# Nanobody variants against periplasmic divalent cation tolerance protein

Target, periplasmic divalent cation tolerance protein from Alphaproteobacteria: MTGLIEVEVTCPDEESARQIARAALDARLVACANILPGVESLFHWQGQIDSETEVLLRMKAPDARFDRLCTVIAAHHPYELPAITALPLAAIGPGVADWVATECQDANT

Starting nanobody (each chain is numbered sequentially): EVQLVESGGGLVKPGGSLRLSCAASGFTFSTYAFAWFRQAPGKEREFVSAINSRGVAIYARSVKGRFTISRDNAKNSLYLQMNSLRAEDTAVYYCAANGGARSSRSANRWDYWGQGTLVTVSS

Structure prediction before any mutation:
């Protein structure tokens, strides 16, 4: 286990994704954020399957930061129940662990 | 019975300001999300802004920086401050409410609607 996760959450627009990403980076909870626009989301609505265009926010973090990261995401997310999920990173390239550890240092005051 | 009543519409010159209000009753205001939509004659209803129960707001690109959505849970009221008004802002403005987990820019995702208030921006 690498101790690293990829955290994902869908957002209604790029601006919301940027605001959440900025808050997470400022708090030193993630090493980076990727913002993927043009996501077609399908879901159940009033007995039908319906769709909307959303933006996917994807962030790399130490797994120990997940609960704090969820709190920061929810505080800045326009949905009442944001779909925050995490995938464990089974393998990472050289230097990625050191990079994430450096960017997510708790010594920041 | 759920009720949403808009007020504050009127005639204003380009560059002017208006503040719209939406009084809500019949549900627990503080747990709901709210939105403003608008509809110009001959056009489909268009998203303007939304605000969730925690006060997190989103805006249509065409109004960002000019309009501000806000809520007052103590007064069960939703507001839209409209500054720097333009002719293309002329429309009937509707407030909408949703008790669900998900805000949306799509009009069909909102459960309750007001009757609308007319805003006319004209020289």
């Amino acid at each position: 286990m690498t101790g690293l996760i990829e955290v994902e959450v869908t957002c209604p627009d790029e601006e919301s994704a940027r605001q959440i990403a900025r808050a997470a980076l400022d708090a030193r909870l993630v090493a980076c954020a990727n913002i993927l626009p043009g996501v077609e989301s399908l879901f159940h609505w009033q007995g039908q399957i319906d769709s909307e265009t959303e933006v996917l926010l994807r962030m790399k973090a130490p797994d120990a930061r997940f609960d704090r990261l969820c709190t920061v995401i929810a505080a800045h997310h326009p949905y009442e129940l944001p779909a925050i999920t995490a995938l464990p990173l089974a393998a990472i390239g050289p230097g990625v662990a050191d990079w994430v550890a450096t960017e997510c240092q708790d010594a920041n005051t | 019975e759920v009720q949403l009543v808009e007020s504050g519409g009127g005639l204003v010159k380009p560059g002017g300001s208006l503040r719209l209000s939406c009084a809500a009753s019949g549900f627990t205001f503080s747990t709901y999300a709210f939105a403003w939509f608008r509809q110009a004659p001959g056009k489909e209803r268009e998203f303007v802004s939304a605000i969730n129960s925690r006060g997190v707001a989103i805006y249509a690109r065409s109004v960002k920086g000019r309009f501000t959505i806000s809520r007052d849970n103590a007064k069960n009221s939703l507001y839209l401050q409209m500054n720097s008004l333009r002719a293309e802002d002329t429309a009937v403005y509707y407030c909408a409410a949703n008790g669900g987990a998900r805000s949306s820019r799509s009009a069909n995702r909102w459960d309750y609607w007001g009757q609308g208030t007319l805003v006319t921006v004209s020289s």

All structures and binding effects here are computed predictions that await experimental testing.

## Arg54 to Ala, Val56 to Phe

Q: In the binder's CDR2, Arg54 hydrogen-bonds to the backbone of target Ala74, His77 and Tyr79 and forms a salt bridge with target Glu80. Binder Val56 rests against target His76, His77 and Pro78. What happens with Ala54 and Phe56?

A: Predicted binding is greatly reduced, with no reliable placement on the target. Lost arginine bonds or crowding by phenylalanine could be responsible. The starting design remains the template, the best design so far.

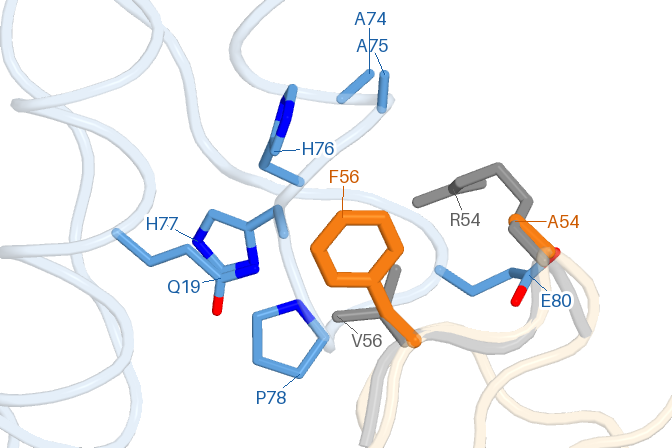
Arg54 to Ala and Val56 to Phe (old side chains gray, new orange), with target His76, Pro78 and Glu80 in blue. The close-ups each come from a single predicted structure, whose polar contacts are dashed; only those that persist from model to model count as bonds in the text.

## Arg102 to Glu

Q: Binder Arg102, in CDR3, lies against target Phe43 and Tyr79 and pairs with target Glu54. How does glutamate compare?

A: The candidate ranks far lower and cannot be positioned reliably. Glutamate probably repels Glu54 and covers less of the aromatic rings.

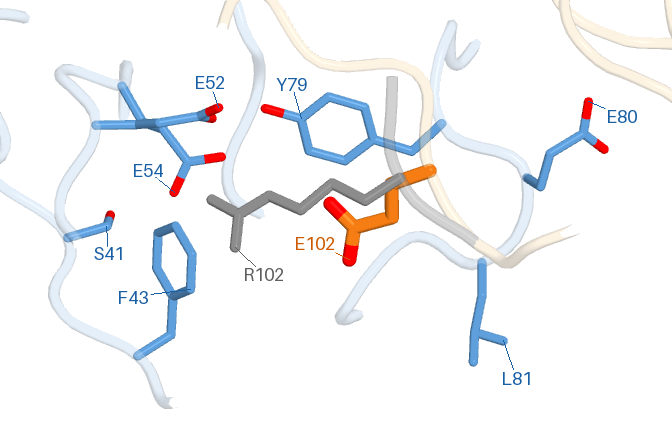
Arg102 to Glu, near target Phe43, Glu54 and Tyr79.

## Arg102 to Val, Arg109 to Asp

Q: Like binder Arg102, CDR3's Arg109 meets both rings and acids: target Phe43, Trp45, Asp50 and Glu52. What do Val102 and Asp109 do?

A: They are predicted to impair binding severely, leaving the complex uncertain. Removing two positive charges and adding an acid likely mismatches this acidic patch.

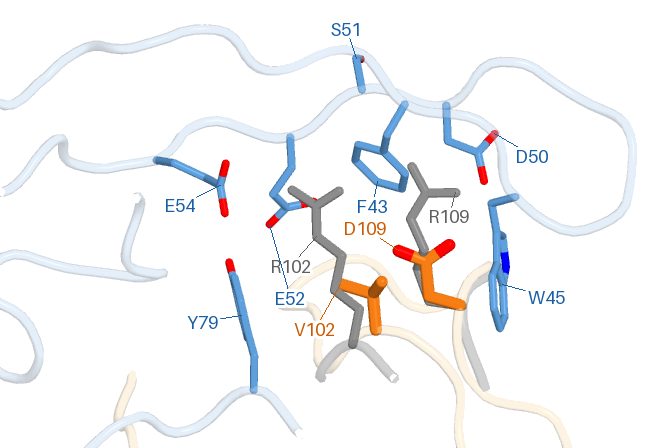
Arg102 to Val and Arg109 to Asp, near target Phe43, Asp50 and Glu52.

## Ser53 to Tyr

Q: Binder Ser53, in CDR2, hydrogen-bonds to target Glu80 through both backbone and side chain. What if it becomes tyrosine?

A: Predicted binding is sharply reduced, and no dependable arrangement emerges. Tyrosine's hydroxyl probably sits too far out to reproduce serine's bond.

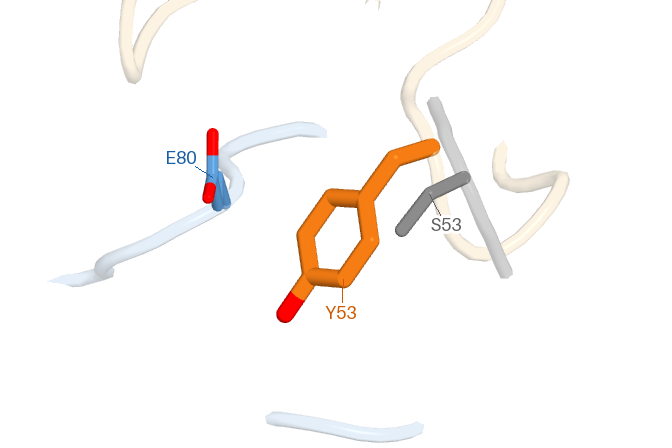
Ser53 to Tyr, beside target Glu80.

## Arg54 to Leu

Q: Binder Arg54 bonds to the target's backbone and Glu80. How does leucine fare there?

A: It ranks far lower, without a trustworthy binding geometry. This single replacement suggests that arginine's polar head matters, since leucine's side chain cannot donate hydrogen bonds.

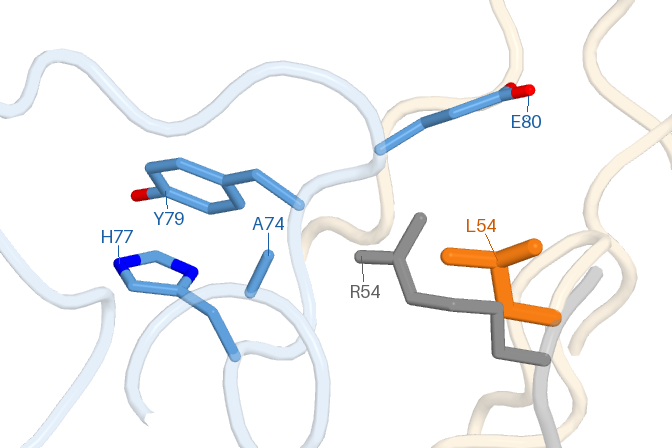
Arg54 to Leu, near target Ala74, His77, Tyr79 and Glu80.

## Ser103 to Thr, Arg105 to Tyr

Q: In CDR3, Ser103 hydrogen-bonds to the backbone of target Pro78, and binder Arg105 forms a salt bridge with target Asp13. What follows from Thr103 and Tyr105?

A: Predicted binding is improved, and this candidate becomes the template. Thr103 keeps the bond and adds contact with target Tyr79. Tyr105 lies against target Pro12 and Asp13, hydrogen-bonding to the latter. Extra packing may explain the gain, though neither replacement is tested alone.

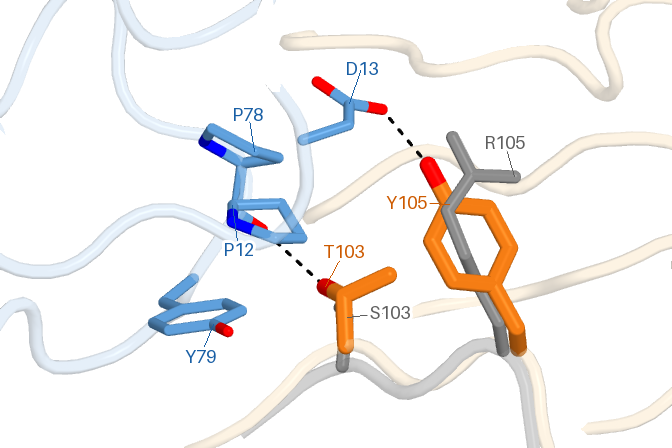
Ser103 to Thr and Arg105 to Tyr, with target Pro12, Asp13, Pro78 and Tyr79.

## Thr103 to Pro

Q: Binder Thr103 now touches target Pro78 and Tyr79. What does proline do here?

A: Predicted binding is essentially unchanged, so the template keeps threonine. The nanobody shifts, Pro103 only grazes target Leu81, and binder Ala101 loses its hold on target Glu80 and Leu81. New contacts may compensate: binder Arg102 reaches target Trp45, while binder Ser104 meets target Tyr79 and makes a backbone bond with Leu81.

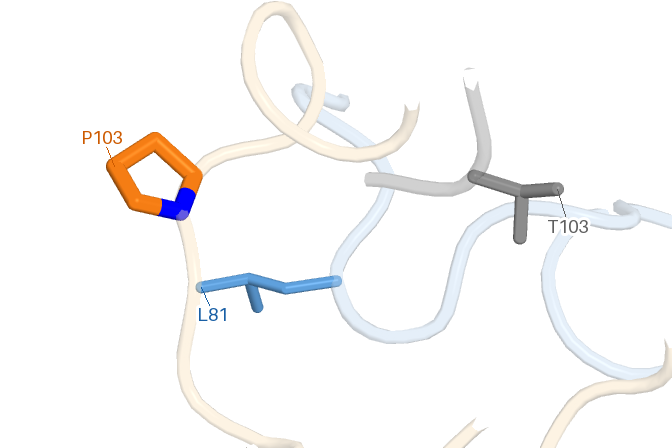
Thr103 to Pro near target Leu81, with the old binder overlaid on the new pose.

## Asn52 to Arg, Ser104 to Tyr

Q: CDR2's Asn52 hydrogen-bonds to the backbone of target His77 and Pro78, and CDR3's Ser104 to target Glu52. How do Arg52 and Tyr104 rank?

A: Far lower than the template, with no credible placement. Either larger side chain could crowd a site suited to short polar groups.

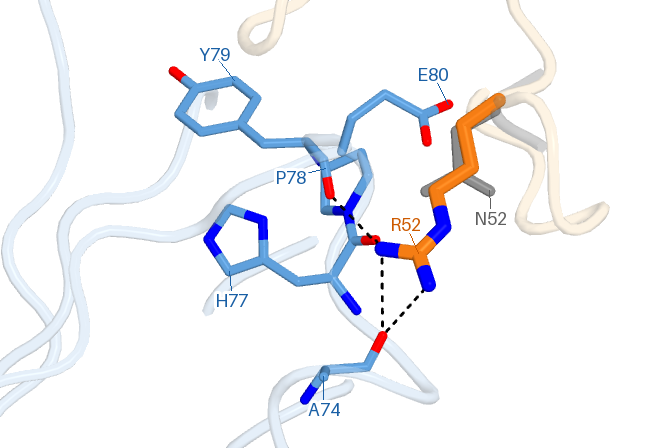
Asn52 to Arg, near target His77 and Pro78.

## Ser53 to Tyr, Ala101 to His

Q: Binder Ser53 bonds to target Glu80, while CDR3's Ala101 pairs backbone to backbone with target Glu80 and Leu81. What about Tyr53 with His101?

A: Predicted binding is greatly reduced, and the interface is unresolved. Tyr53 alone was already damaging, so histidine's effect cannot be judged.

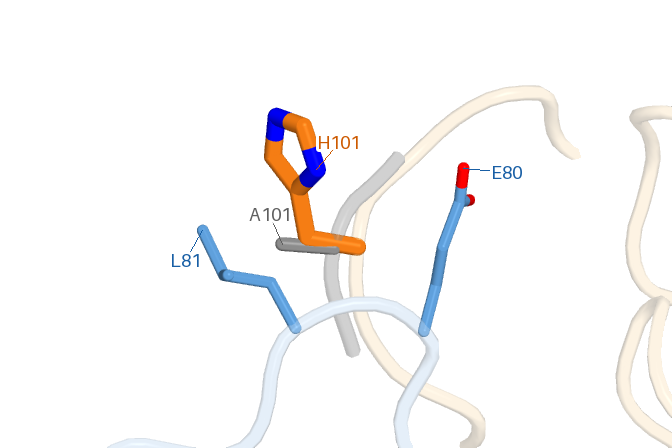
Ala101 to His, beside target Glu80 and Leu81.

## Arg54 to His, Ile58 to His

Q: Binder Arg54 bonds to the target backbone at Ala74, His77, Tyr79 and Glu80, and CDR2's Ile58 leans on target Pro78. What if both become histidine?

A: The candidate ranks far lower, with its orientation uncertain. Histidine probably lacks arginine's reach, and may suit the proline ring less than nonpolar isoleucine does.

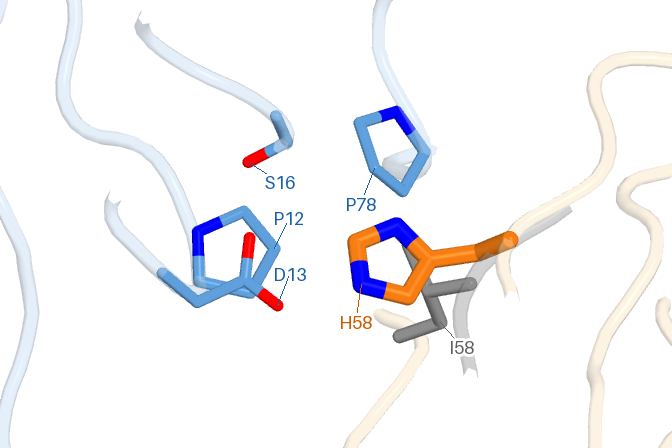
Ile58 to His, near target Pro12, Asp13 and Pro78.

## Val56 to Leu, Ser104 to Glu

Q: Binder Val56 covers target His76 through Pro78, and binder Ser104 bonds to target Glu52. What is the effect of Leu56 and Glu104?

A: The pair is predicted to impair binding heavily and yields no convincing complex. Repulsion from Glu52 is plausible, although leucine's extra bulk may contribute.

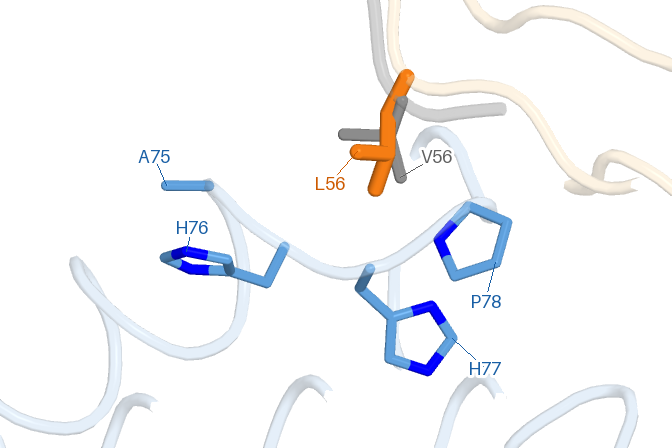
Val56 to Leu, near target His76, His77 and Pro78.

## Ala33 to Thr

Q: Binder Ala33, in CDR1, only brushes target Glu80. How does threonine compare?

A: It ranks higher and joins the template. Thr33 also makes only marginal contact with Glu80, so this candidate's contacts do not explain the gain.

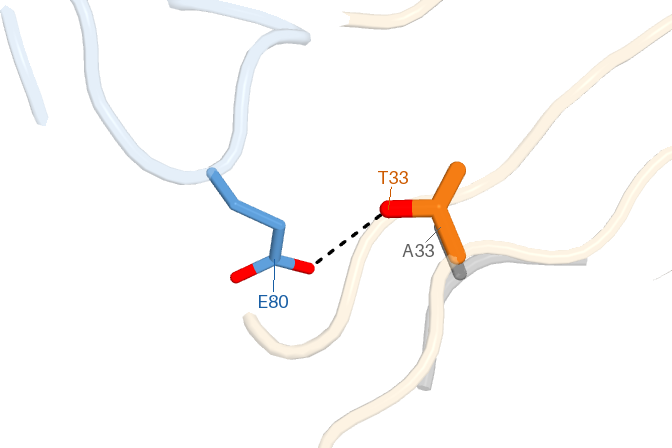
Ala33 to Thr, near target Glu80.

## Arg54 to Glu, Arg109 to His

Q: Binder Arg54 holds the target backbone around His77, while binder Arg109 spans target Phe43, Trp45 and Asp50 through Glu52. What happens with Glu54 and His109?

A: Predicted binding is sharply reduced, with no reliable structure. Glutamate cannot donate bonds to backbone carbonyls, and mostly neutral histidine likely forfeits the salt bridges.

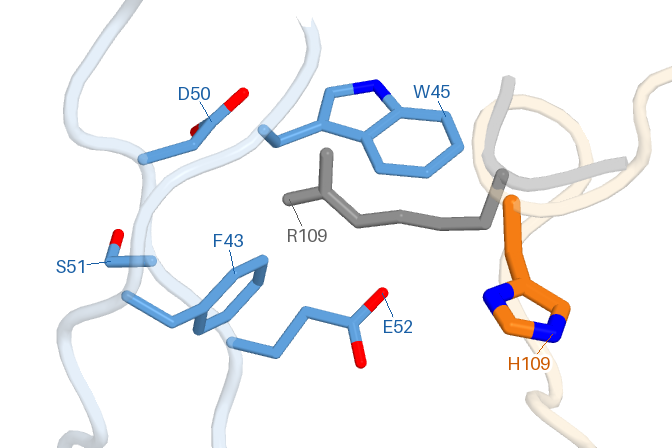
Arg109 to His, overlaid on the earlier pose near target Trp45, Asp50 and Glu52.

## Ser53 to Met

Q: Binder Ser53 uses its backbone and hydroxyl to engage target Glu80. What does methionine change?

A: The candidate ranks far lower. The backbone bond survives, and binder Met53 and Asn52 both press against Glu80, but the side-chain bond disappears. Packing apparently cannot replace a well-placed hydroxyl beside this charge.

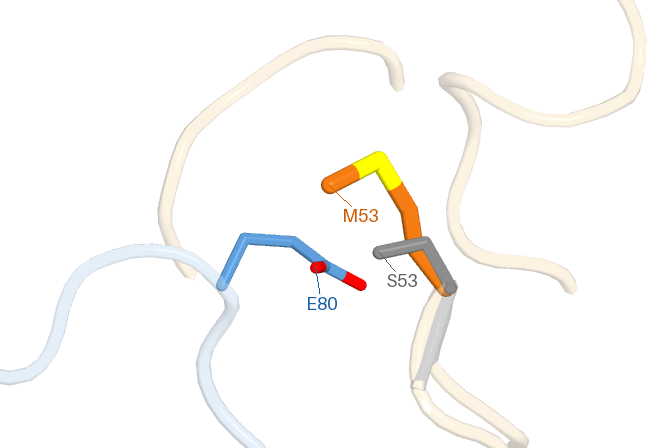
Ser53 to Met, beside target Glu80.

## Phe34 to Met, Ser106 to Arg

Q: CDR1's Phe34 has no lasting target contact, and CDR3's Ser106 scarcely reaches target Glu52. How do Met34 and Arg106 fare?

A: They are predicted to improve binding, and both enter the template. Arg106 forms a salt bridge with Glu52 and bonds to the backbone of target Ser51, while binder Tyr105 loses contact with target Pro12. The new bonds are the likelier cause, but Met34, still without steady contact, could act indirectly.

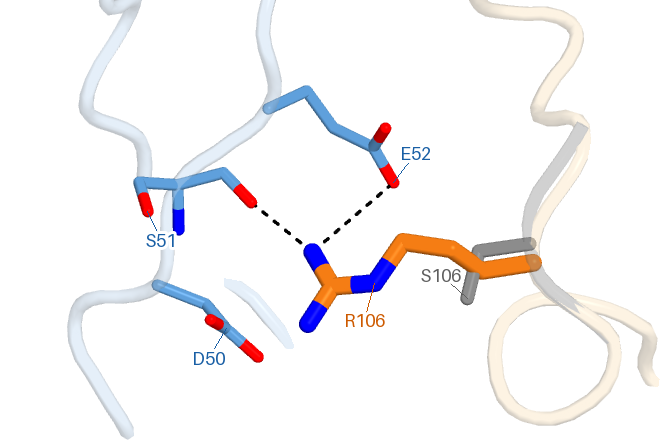
Ser106 to Arg, with target Asp50, Ser51 and Glu52.

## Ser53 to Gly, Asn108 to Phe

Q: Binder Ser53 bonds to target Glu80, and CDR3's Asn108 skims target Trp45. What results from Gly53 and Phe108?

A: Predicted binding is greatly reduced, and placement is doubtful. Losing serine's hydroxyl fits the other results at position 53, though phenylalanine's share is unknown.

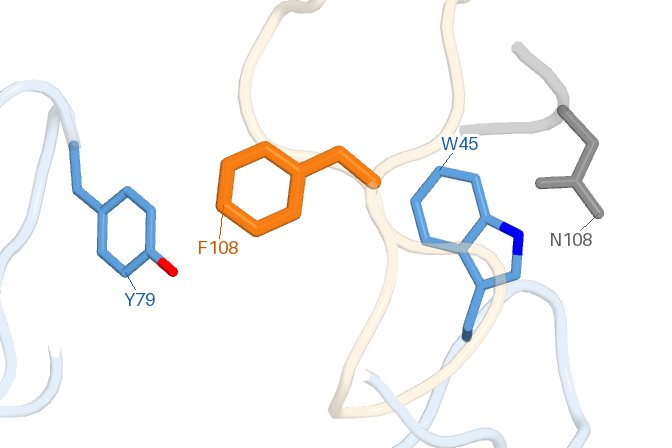
Asn108 to Phe, overlaid on the earlier pose near target Trp45 and Tyr79.

## Asn52 to Lys, Thr103 to Asn

Q: Binder Asn52 bonds to the target backbone from His77 to Tyr79, and binder Thr103 touches the same loop. How do Lys52 and Asn103 rank?

A: Far lower, without a dependable model of the complex. Since position 103 tolerated proline, lysine is the stronger suspect, but neither replacement is isolated.

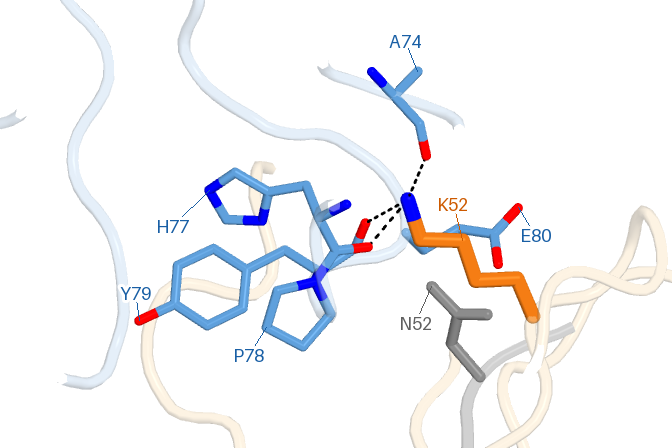
Asn52 to Lys, near target His77, Pro78 and Tyr79.

## The final design and what the target favors

The best design carries Ala33 to Thr, Phe34 to Met, Ser103 to Thr, Arg105 to Tyr and Ser106 to Arg. It ranks far higher than the start. Its interface is predicted with moderate confidence and now includes a hydrogen bond from binder Thr33 to target Glu80.

Final sequence: EVQLVESGGGLVKPGGSLRLSCAASGFTFSTYTMAWFRQAPGKEREFVSAINSRGVAIYARSVKGRFTISRDNAKNSLYLQMNSLRAEDTAVYYCAANGGARTSYRANRWDYWGQGTLVTVSS

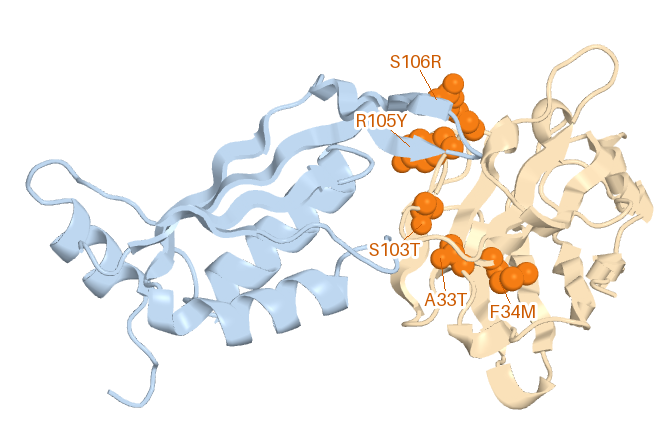
The final complex, with the target pale blue, the binder pale orange and changed side chains as orange spheres.

Around the target's His77 to Leu81 loop, the predictions favor precisely placed hydrogen bonds from the binder: short polar side chains at 52 and 53, arginine at 54 and the backbone of Ala101. Threonine is preferred to alanine at 33. Binder Val56 and Ile58 supply nonpolar contact with target Pro78, though neither was varied alone.

On the target's acidic, aromatic strands, they favor binder arginines at 102 and probably 106 and 109, with a small hydrogen-bond donor at 104. Binder Thr103 and Tyr105 are favored as a pair. The changes to avoid are acids facing this surface, loss of binder Arg54, and bulky side chains at binder position 53 and probably 52.